# Side-chain changes in a minibinder against a DUF5348 protein

The target was a DUF5348 domain-containing protein from *Thermoanaerobacterium*.

Target sequence: MEVINGFVKWNYETDRYNIGGYDLHSGDFVDLWDNWSLRWICGRVEFRDGRYVLLTIDKEIKEFSLNQKAKFYNI

Starting binder sequence: DLNFLYELDPRIGFVIFIVWWDAVEIVEEEAPDAPFEEKLKVALEAIEEVMEDLNEKYGGNPKKPIFNLSEEERKEIVEIANKHADKLLKKVFN

This is the structural model for those sequences.
């Protein structure tokens, strides 16, 4: 397993979010840094309603923000 | 909350999160309408089952090294997951 630290980007060639050079796919696990709560938000990438979102373990939907500090779990 | 996982070895913390993710799904399938105390009982039983299932499915697999865990690492994962299961379930099923 490799933990990839980076910032959320949009890959216009693939129409996918990208962290640290890796395009995200449904089922990928990601941590997003929430600047308001000063906490990591852990979840799974899901495709919902025509867009990619982060689904947390307690079933909250979190939107990706460009340049958001993040971790990708490359397993 | 669950941010203490990021202070652990990243592999251990990630496997704990996966075990919790699967245990919550088991509680949702087996005890969707149960009171919290019964959900917690189901979750505690599920945590050990999920860890054993992951070990059986992926243990010793060179292509999935994240799950190539020692006996001591597996015991640590289950212990930590059980210790904080009530916090997890309160967050999920509040």
């Amino acid at each position: 397993m490799e933990v990839i630290n980076g910032f959320v980007k949009w890959n216009y060639e693939t129409d996918r979010y990208n962290i640290g050079g890796y395009d995200l796919h449904s089922g990928d696990f990601v941590d997003l840094w929430d600047n308001w709560s000063l906490r990591w938000i852990c979840g799974r990438v899901e495709f919902r309603d025509g867009r990619y979102v982060l689904l947390t373990i307690d079933k909250e939907i979190k939107e990706f923000s460009l340049n958001q500090k993040a971790k990708f779990y490359n397993i | 909350d669950l941010n203490f996982l990021y202070e652990l070895d990243p592999r251990i913390g990630f496997v704990i999160f996966i075990v919790w993710w699967d245990a919550v799904e088991i509680v949702e399938e087996e005890a969707p309408d149960a009171p919290f105390e019964e959900k917690l009982k189901v979750a505690l039983e599920a945590i050990e089952e999920v860890m054993e299932d992951l070990n059986e499915k992926y243990g010793g697999n060179p292509k999935k090294p994240i799950f190539n865990l020692s006996e001591e690492e597996r015991k640590e994962i289950v212990e930590i997951a059980n210790k904080h299961a009530d916090k997890l379930l309160k967050k999920v099923f509040n």

All structures and outcomes described here were predicted by computation, and none was measured in an experiment.

## Design 1: Trp21→Tyr

Trp21, in the binder's second helix, lay against Phe29, Arg44, Leu55, Thr56 and Ile57 of the target. Its mutation to tyrosine was predicted to be unfavorable for binding, and the starting design was kept.

The variant could not be placed on the target with confidence. A single ring probably covered too little of the surface that the larger indole had spanned.

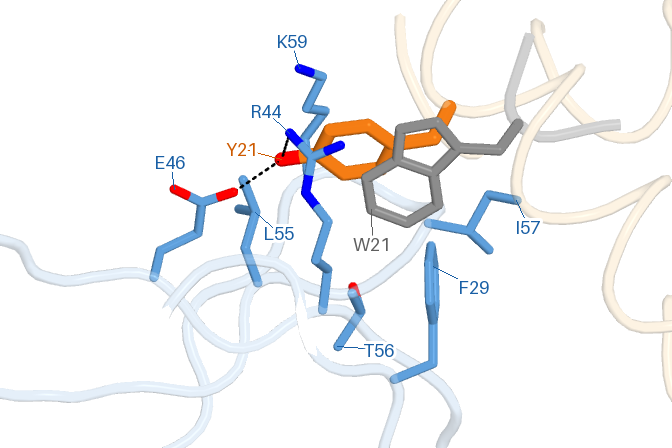
Trp21→Tyr, with the old side chain in gray, the new one in orange and target residues, including Phe29, Arg44 and Ile57, in blue. The close-ups each come from a single predicted structure, whose polar contacts are dashed; the text counts only contacts that most of the models share.

## Design 2: Phe14→Ile

Phe14, earlier in the same helix, touched the target's Met1, Phe29, Tyr73 and Ile75. With isoleucine there, the modelled association improved greatly, and this became the best design so far.

Ile14 retained only the contacts with Phe29 and Tyr73. Elsewhere, binder residues Phe17, Lys64 and Pro65 reached the target's Gly43, Ile75 and Glu2, respectively, while binder Ile66 left Met1. The compact, β-branched side chain may have let the surrounding surfaces fit together better.

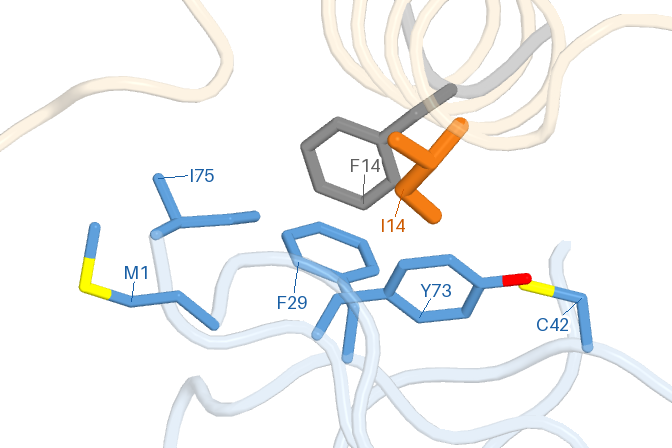
Phe14→Ile beside target Met1, Phe29, Tyr73 and Ile75.

## Design 3: Leu88→Tyr

Leu88, in the binder's fourth helix, rested on target Ile57. As a result of its mutation to tyrosine, much predicted affinity was lost, so leucine stayed.

Tyr88 still touched Ile57 and added a hydrogen bond to its backbone. However, binder Tyr6 lost its hydrogen bond to target Asp31, and binder Phe17 parted from Phe29 and Gly43. The larger ring probably shifted the binder, gaining one local bond at the expense of the wider interface.

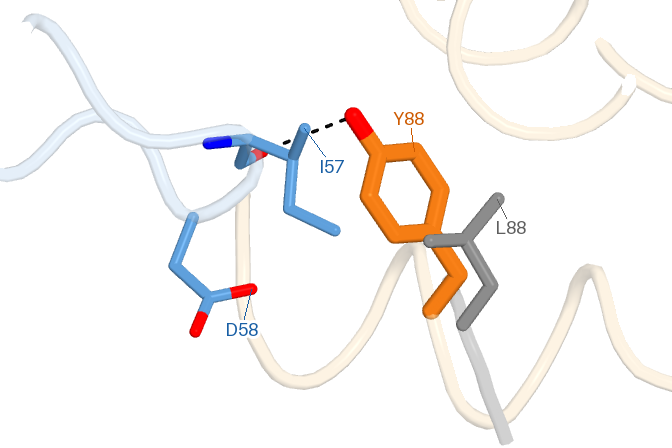
Leu88→Tyr beside target Ile57 and Asp58.

## Design 4: Lys63→Glu

Lys63 sat in a binder loop and had no lasting contact with the target. When it was mutated to glutamate, the best design so far remained the better predicted binder.

Glu63 found no steady partner either. Binder Arg11 gained target Met1, but in the loop Lys64 lost a hydrogen bond to the backbone of target Ile75, Pro65 left Glu2, and Phe67 left Ile75. The charge reversal may have acted indirectly, by changing how the loop lay.

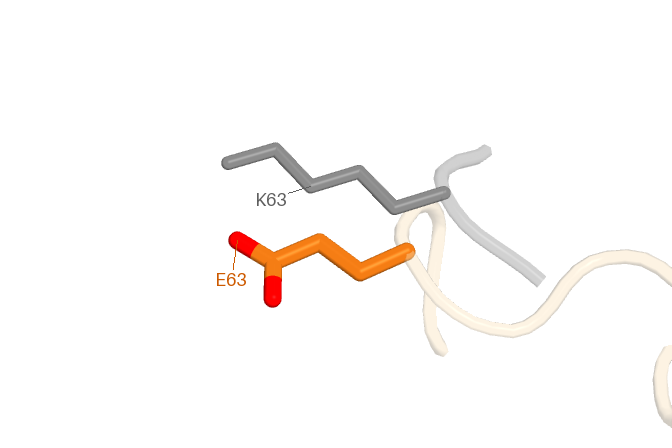
Lys63→Glu, with no target residue near enough to be drawn.

## Design 5: Lys64→Tyr

The next loop residue, Lys64, leaned on target Ile75 and formed a hydrogen bond with its backbone. Tyrosine appeared to diminish the computed affinity and was not carried forward.

Tyr64 only grazed Ile75. Its rigid ring was presumably less able than the flexible lysine to bring a hydrogen-bond donor to that backbone.

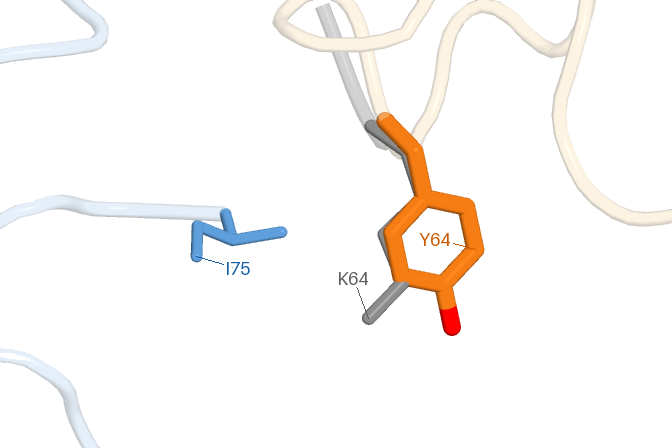
Lys64→Tyr beside target Ile75.

## Design 6: Trp21→Ile

Isoleucine replaced the binder tryptophan that covered target Phe29, Arg44 and Leu55 through Ile57. The mutation was predicted to be strongly unfavorable, and Trp21 was retained.

No reliable binding arrangement emerged. Hydrophobicity alone was apparently insufficient, as a short branched side chain could not supply the indole's broad, flat face.

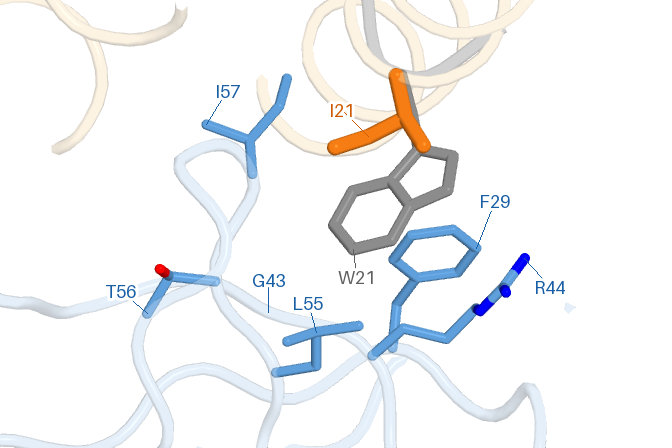
Trp21→Ile, overlaid on the earlier design's pose, near target Phe29, Arg44, Leu55 and Ile57.

## Design 7: Glu28→Tyr

Glu28, in the binder's second helix, formed a salt bridge with target Lys59. With tyrosine in its place, the predicted association seemed to hold, and the best design so far kept its glutamate.

Tyr28 lay against Lys59, which now paired with binder Glu25. The new packing and the substitute salt bridge plausibly made up for the lost pair.

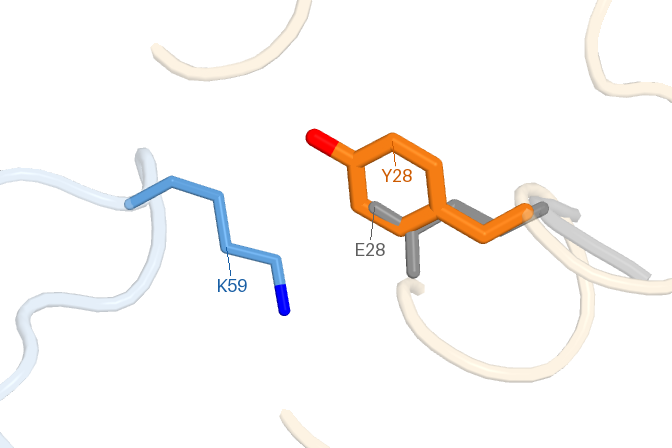
Glu28→Tyr beside target Lys59.

## Design 8: Phe17→Met

Phe17, between Ile14 and Trp21 on the binder helix, contacted target Phe29, Cys42, Gly43 and Ile57. Its mutation to methionine brought a large loss of predicted affinity and was set aside.

Met17 reached only Cys42 and Ile57. Binder Val24 also left Ile57 and binder Lys64 left Ile75, although Arg11 and Ile66 gained target Met1. A thin, flexible chain probably filled this part of the site less completely than a phenyl ring.

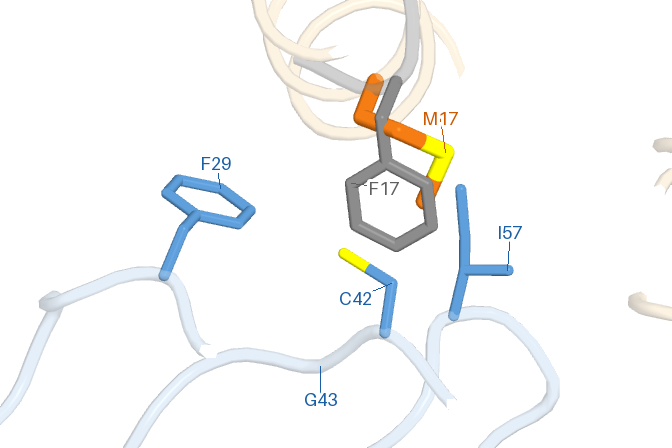
Phe17→Met among target Phe29, Cys42, Gly43 and Ile57.

## Design 9: Ile14→Leu

Binder Ile14, which touched target Phe29 and Tyr73, was exchanged for its isomer leucine. The best design so far was expected to be much the better binder, and it stood.

Leu14 kept both contacts and added target Met1, as did binder Ile66. Meanwhile, the loop's Lys64 and Pro65 came away from target Ile75 and Glu2. Since leucine and phenylalanine both fared much worse than isoleucine, shape, perhaps branching near the backbone, seemed to matter more than size alone.

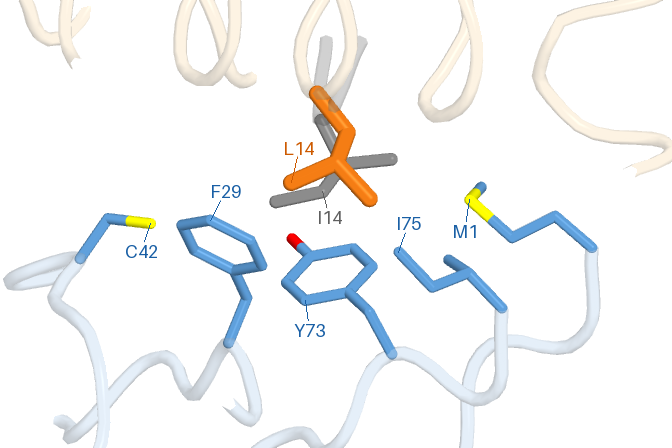
Ile14→Leu beside target Met1, Phe29 and Tyr73.

## Design 10: Trp21→Leu

Leucine was next placed at binder position 21, where tryptophan bridged target Phe29, Arg44 and Leu55 through Ile57. It sharply diminished the modelled affinity and was not adopted.

The binder's position on the target became uncertain. Leucine generally suits helices, so the likelier fault was the missing ring surface.

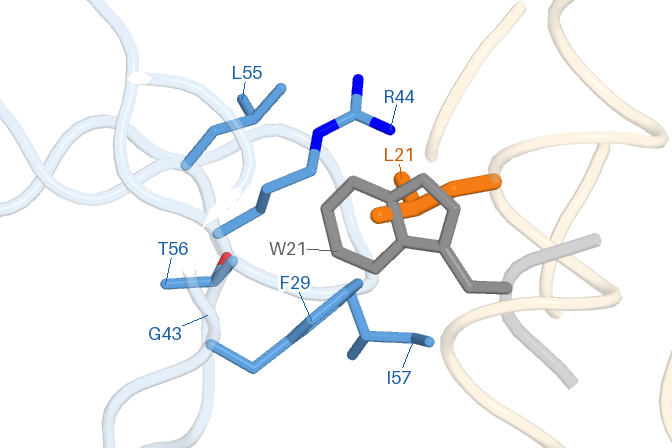
Trp21→Leu near target Phe29, Arg44, Leu55 and Ile57.

## Design 11: Glu28→Asp

This mutation shortened binder Glu28, the salt-bridge partner of target Lys59, by one methylene group. The prediction was highly unfavorable, and glutamate remained.

Asp28 made no persistent target contact. Binder Arg11 and Phe36 gained target Met1 and Asp58, respectively, while the loop around binder Pro65 lost interactions with Glu2 and Ile75. Given that tyrosine had been tolerated, reaching Lys59 appeared to count for more than carrying a negative charge.

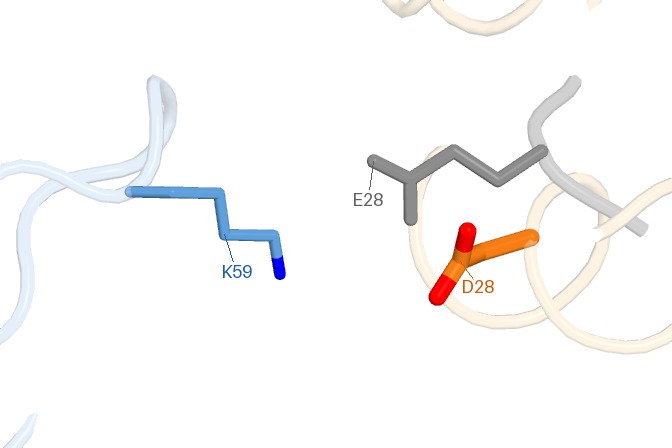
Glu28→Asp beside target Lys59.

## Design 12: Trp21→Lys

Lysine took the place of binder Trp21 over the target patch formed by Phe29, Arg44, Leu55, Thr56 and Ile57. With this mutation, the computed association deteriorated severely, and tryptophan was again kept.

The complex could not be modelled with confidence. Loss of the indole was the probable cause, perhaps compounded by a positive charge near Arg44.

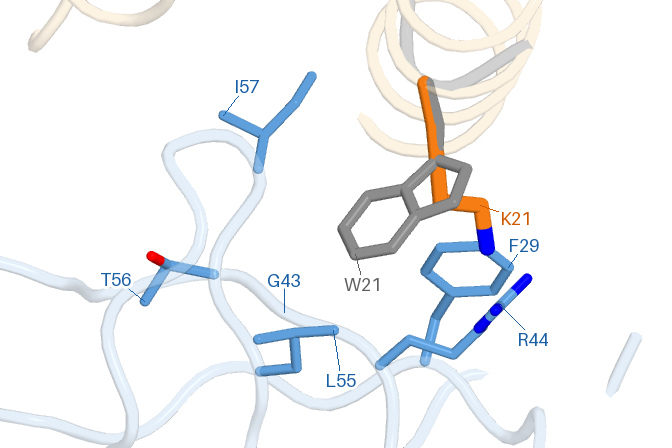
Trp21→Lys, overlaid on the earlier design's pose, near target Phe29, Arg44, Thr56 and Ile57.

## Design 13: Ile66→Ala

In the best design so far, the binder's loop residue Ile66 touched target Glu2 and Ile75. Predicted affinity was gained on trimming it to alanine, and the mutation was carried forward alongside Ile14.

Ala66 sat against target Met1 and Ile75. Binder Ile14 now reached both as well, and Arg11 reached Met1, although Lys64 and Pro65 gave up their contacts with Ile75 and Glu2. The small methyl group may have made room for the two ends of the target chain to settle against the binder's second helix.

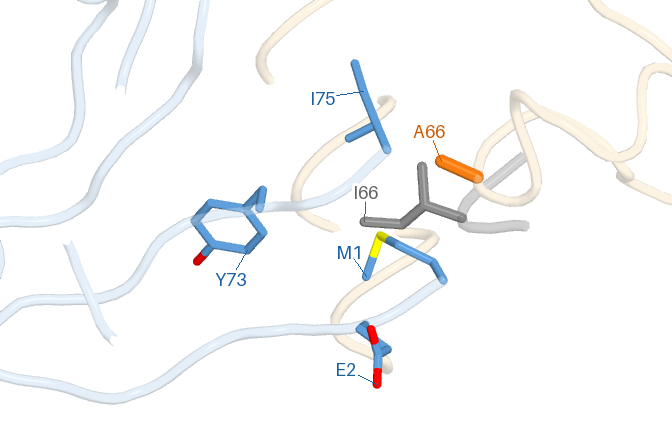
Ile66→Ala beside target Met1, Glu2, Tyr73 and Ile75.

## Design 14: Ala66→Tyr

The binder's new Ala66, in contact with target Met1 and Ile75, was enlarged to tyrosine. The best design so far was predicted to outperform this variant by a wide margin, so alanine stayed.

Tyr66 touched only Ile75, while binder Ile14 lost Ile75 and binder Pro65 lost Met1. Together with the preceding design, this suggested that bulk here crowded the ends of the target chain.

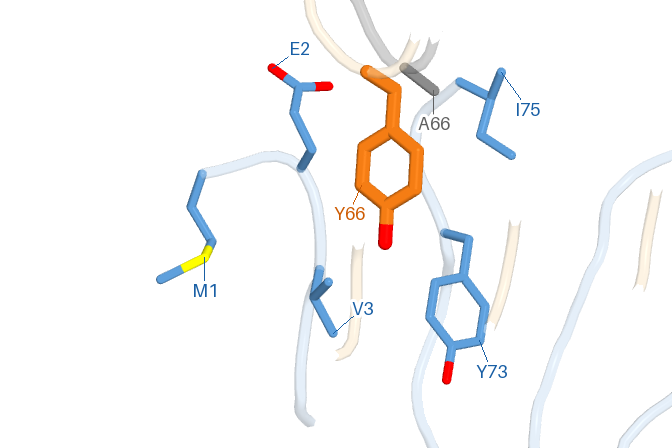
Ala66→Tyr near target Met1, Glu2, Val3, Tyr73 and Ile75.

## Design 15: Asp9→Pro

Asp9, in the loop just before the binder's second helix, had no stable partner on the target. Proline appeared to enhance the predicted affinity, giving a new best design so far.

Pro9 had no stable partner either, so the contacts did not explain the gain. One possibility was that proline's restricted backbone steadied the entry to the helix.

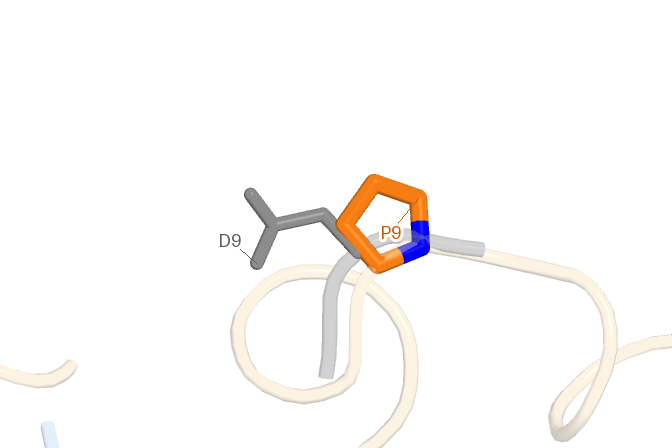
Asp9→Pro, with no target residue close enough to show.

## Design 16: Lys91→Leu

Lys91, in the binder's fourth helix, lay against target Asp58 and formed a salt bridge with it. Mutation to leucine had no appreciable predicted effect, and lysine was retained.

Leu91 still touched Asp58 without the charge pair, while binder Val24 and Val92 lost contact with target Ile57 and Asp58, respectively. The salt bridge apparently contributed little, as is common for ion pairs exposed to water.

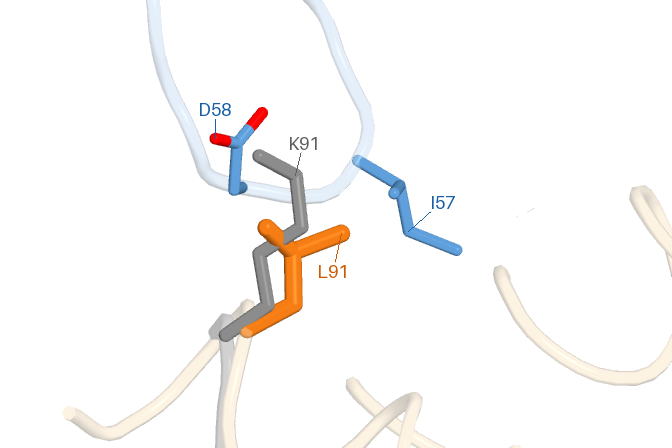
Lys91→Leu beside target Ile57 and Asp58.

## The final design and the target's preferences

The best design overall combined Phe14→Ile, Ile66→Ala and Asp9→Pro. It was predicted to bind far better than the starting design, and its interface was modelled with confidence.

Final binder sequence: DLNFLYELPPRIGIVIFIVWWDAVEIVEEEAPDAPFEEKLKVALEAIEEVMEDLNEKYGGNPKKPAFNLSEEERKEIVEIANKHADKLLKKVFN

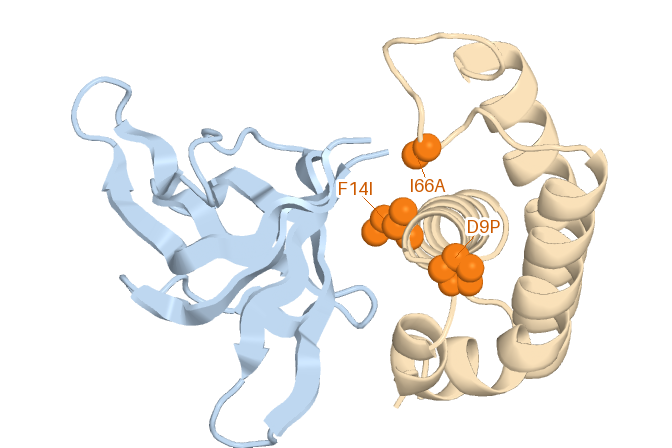
The final complex, with the target in pale blue, the binder in pale orange and the side chains of Pro9, Ile14 and Ala66 as orange spheres.

The predictions favored a hydrophobic face on the binder's second helix, laid across target Phe29 and Ile57. It called for β-branched isoleucine at position 14, a phenyl ring at 17 and tryptophan at 21, where every replacement tried left the binding arrangement in doubt. Ile18 and Val24 extended this face, and binder Tyr6 and Glu25 made polar contacts with target Asp31 and Arg44, although these four positions were not varied.

Around that core, the models preferred alanine at binder position 66, leucine at 88, proline at 9, lysines at 63 and 64, and a side chain at 28 long enough to reach target Lys59. Charge appeared dispensable at either 28 or 91. The changes to avoid, by these predictions, were shrinking the aromatic residues at 17 and 21, using leucine or phenylalanine at 14, shortening residue 28, reversing the charge at 63, and placing a bulky tyrosine at 64, 66 or 88.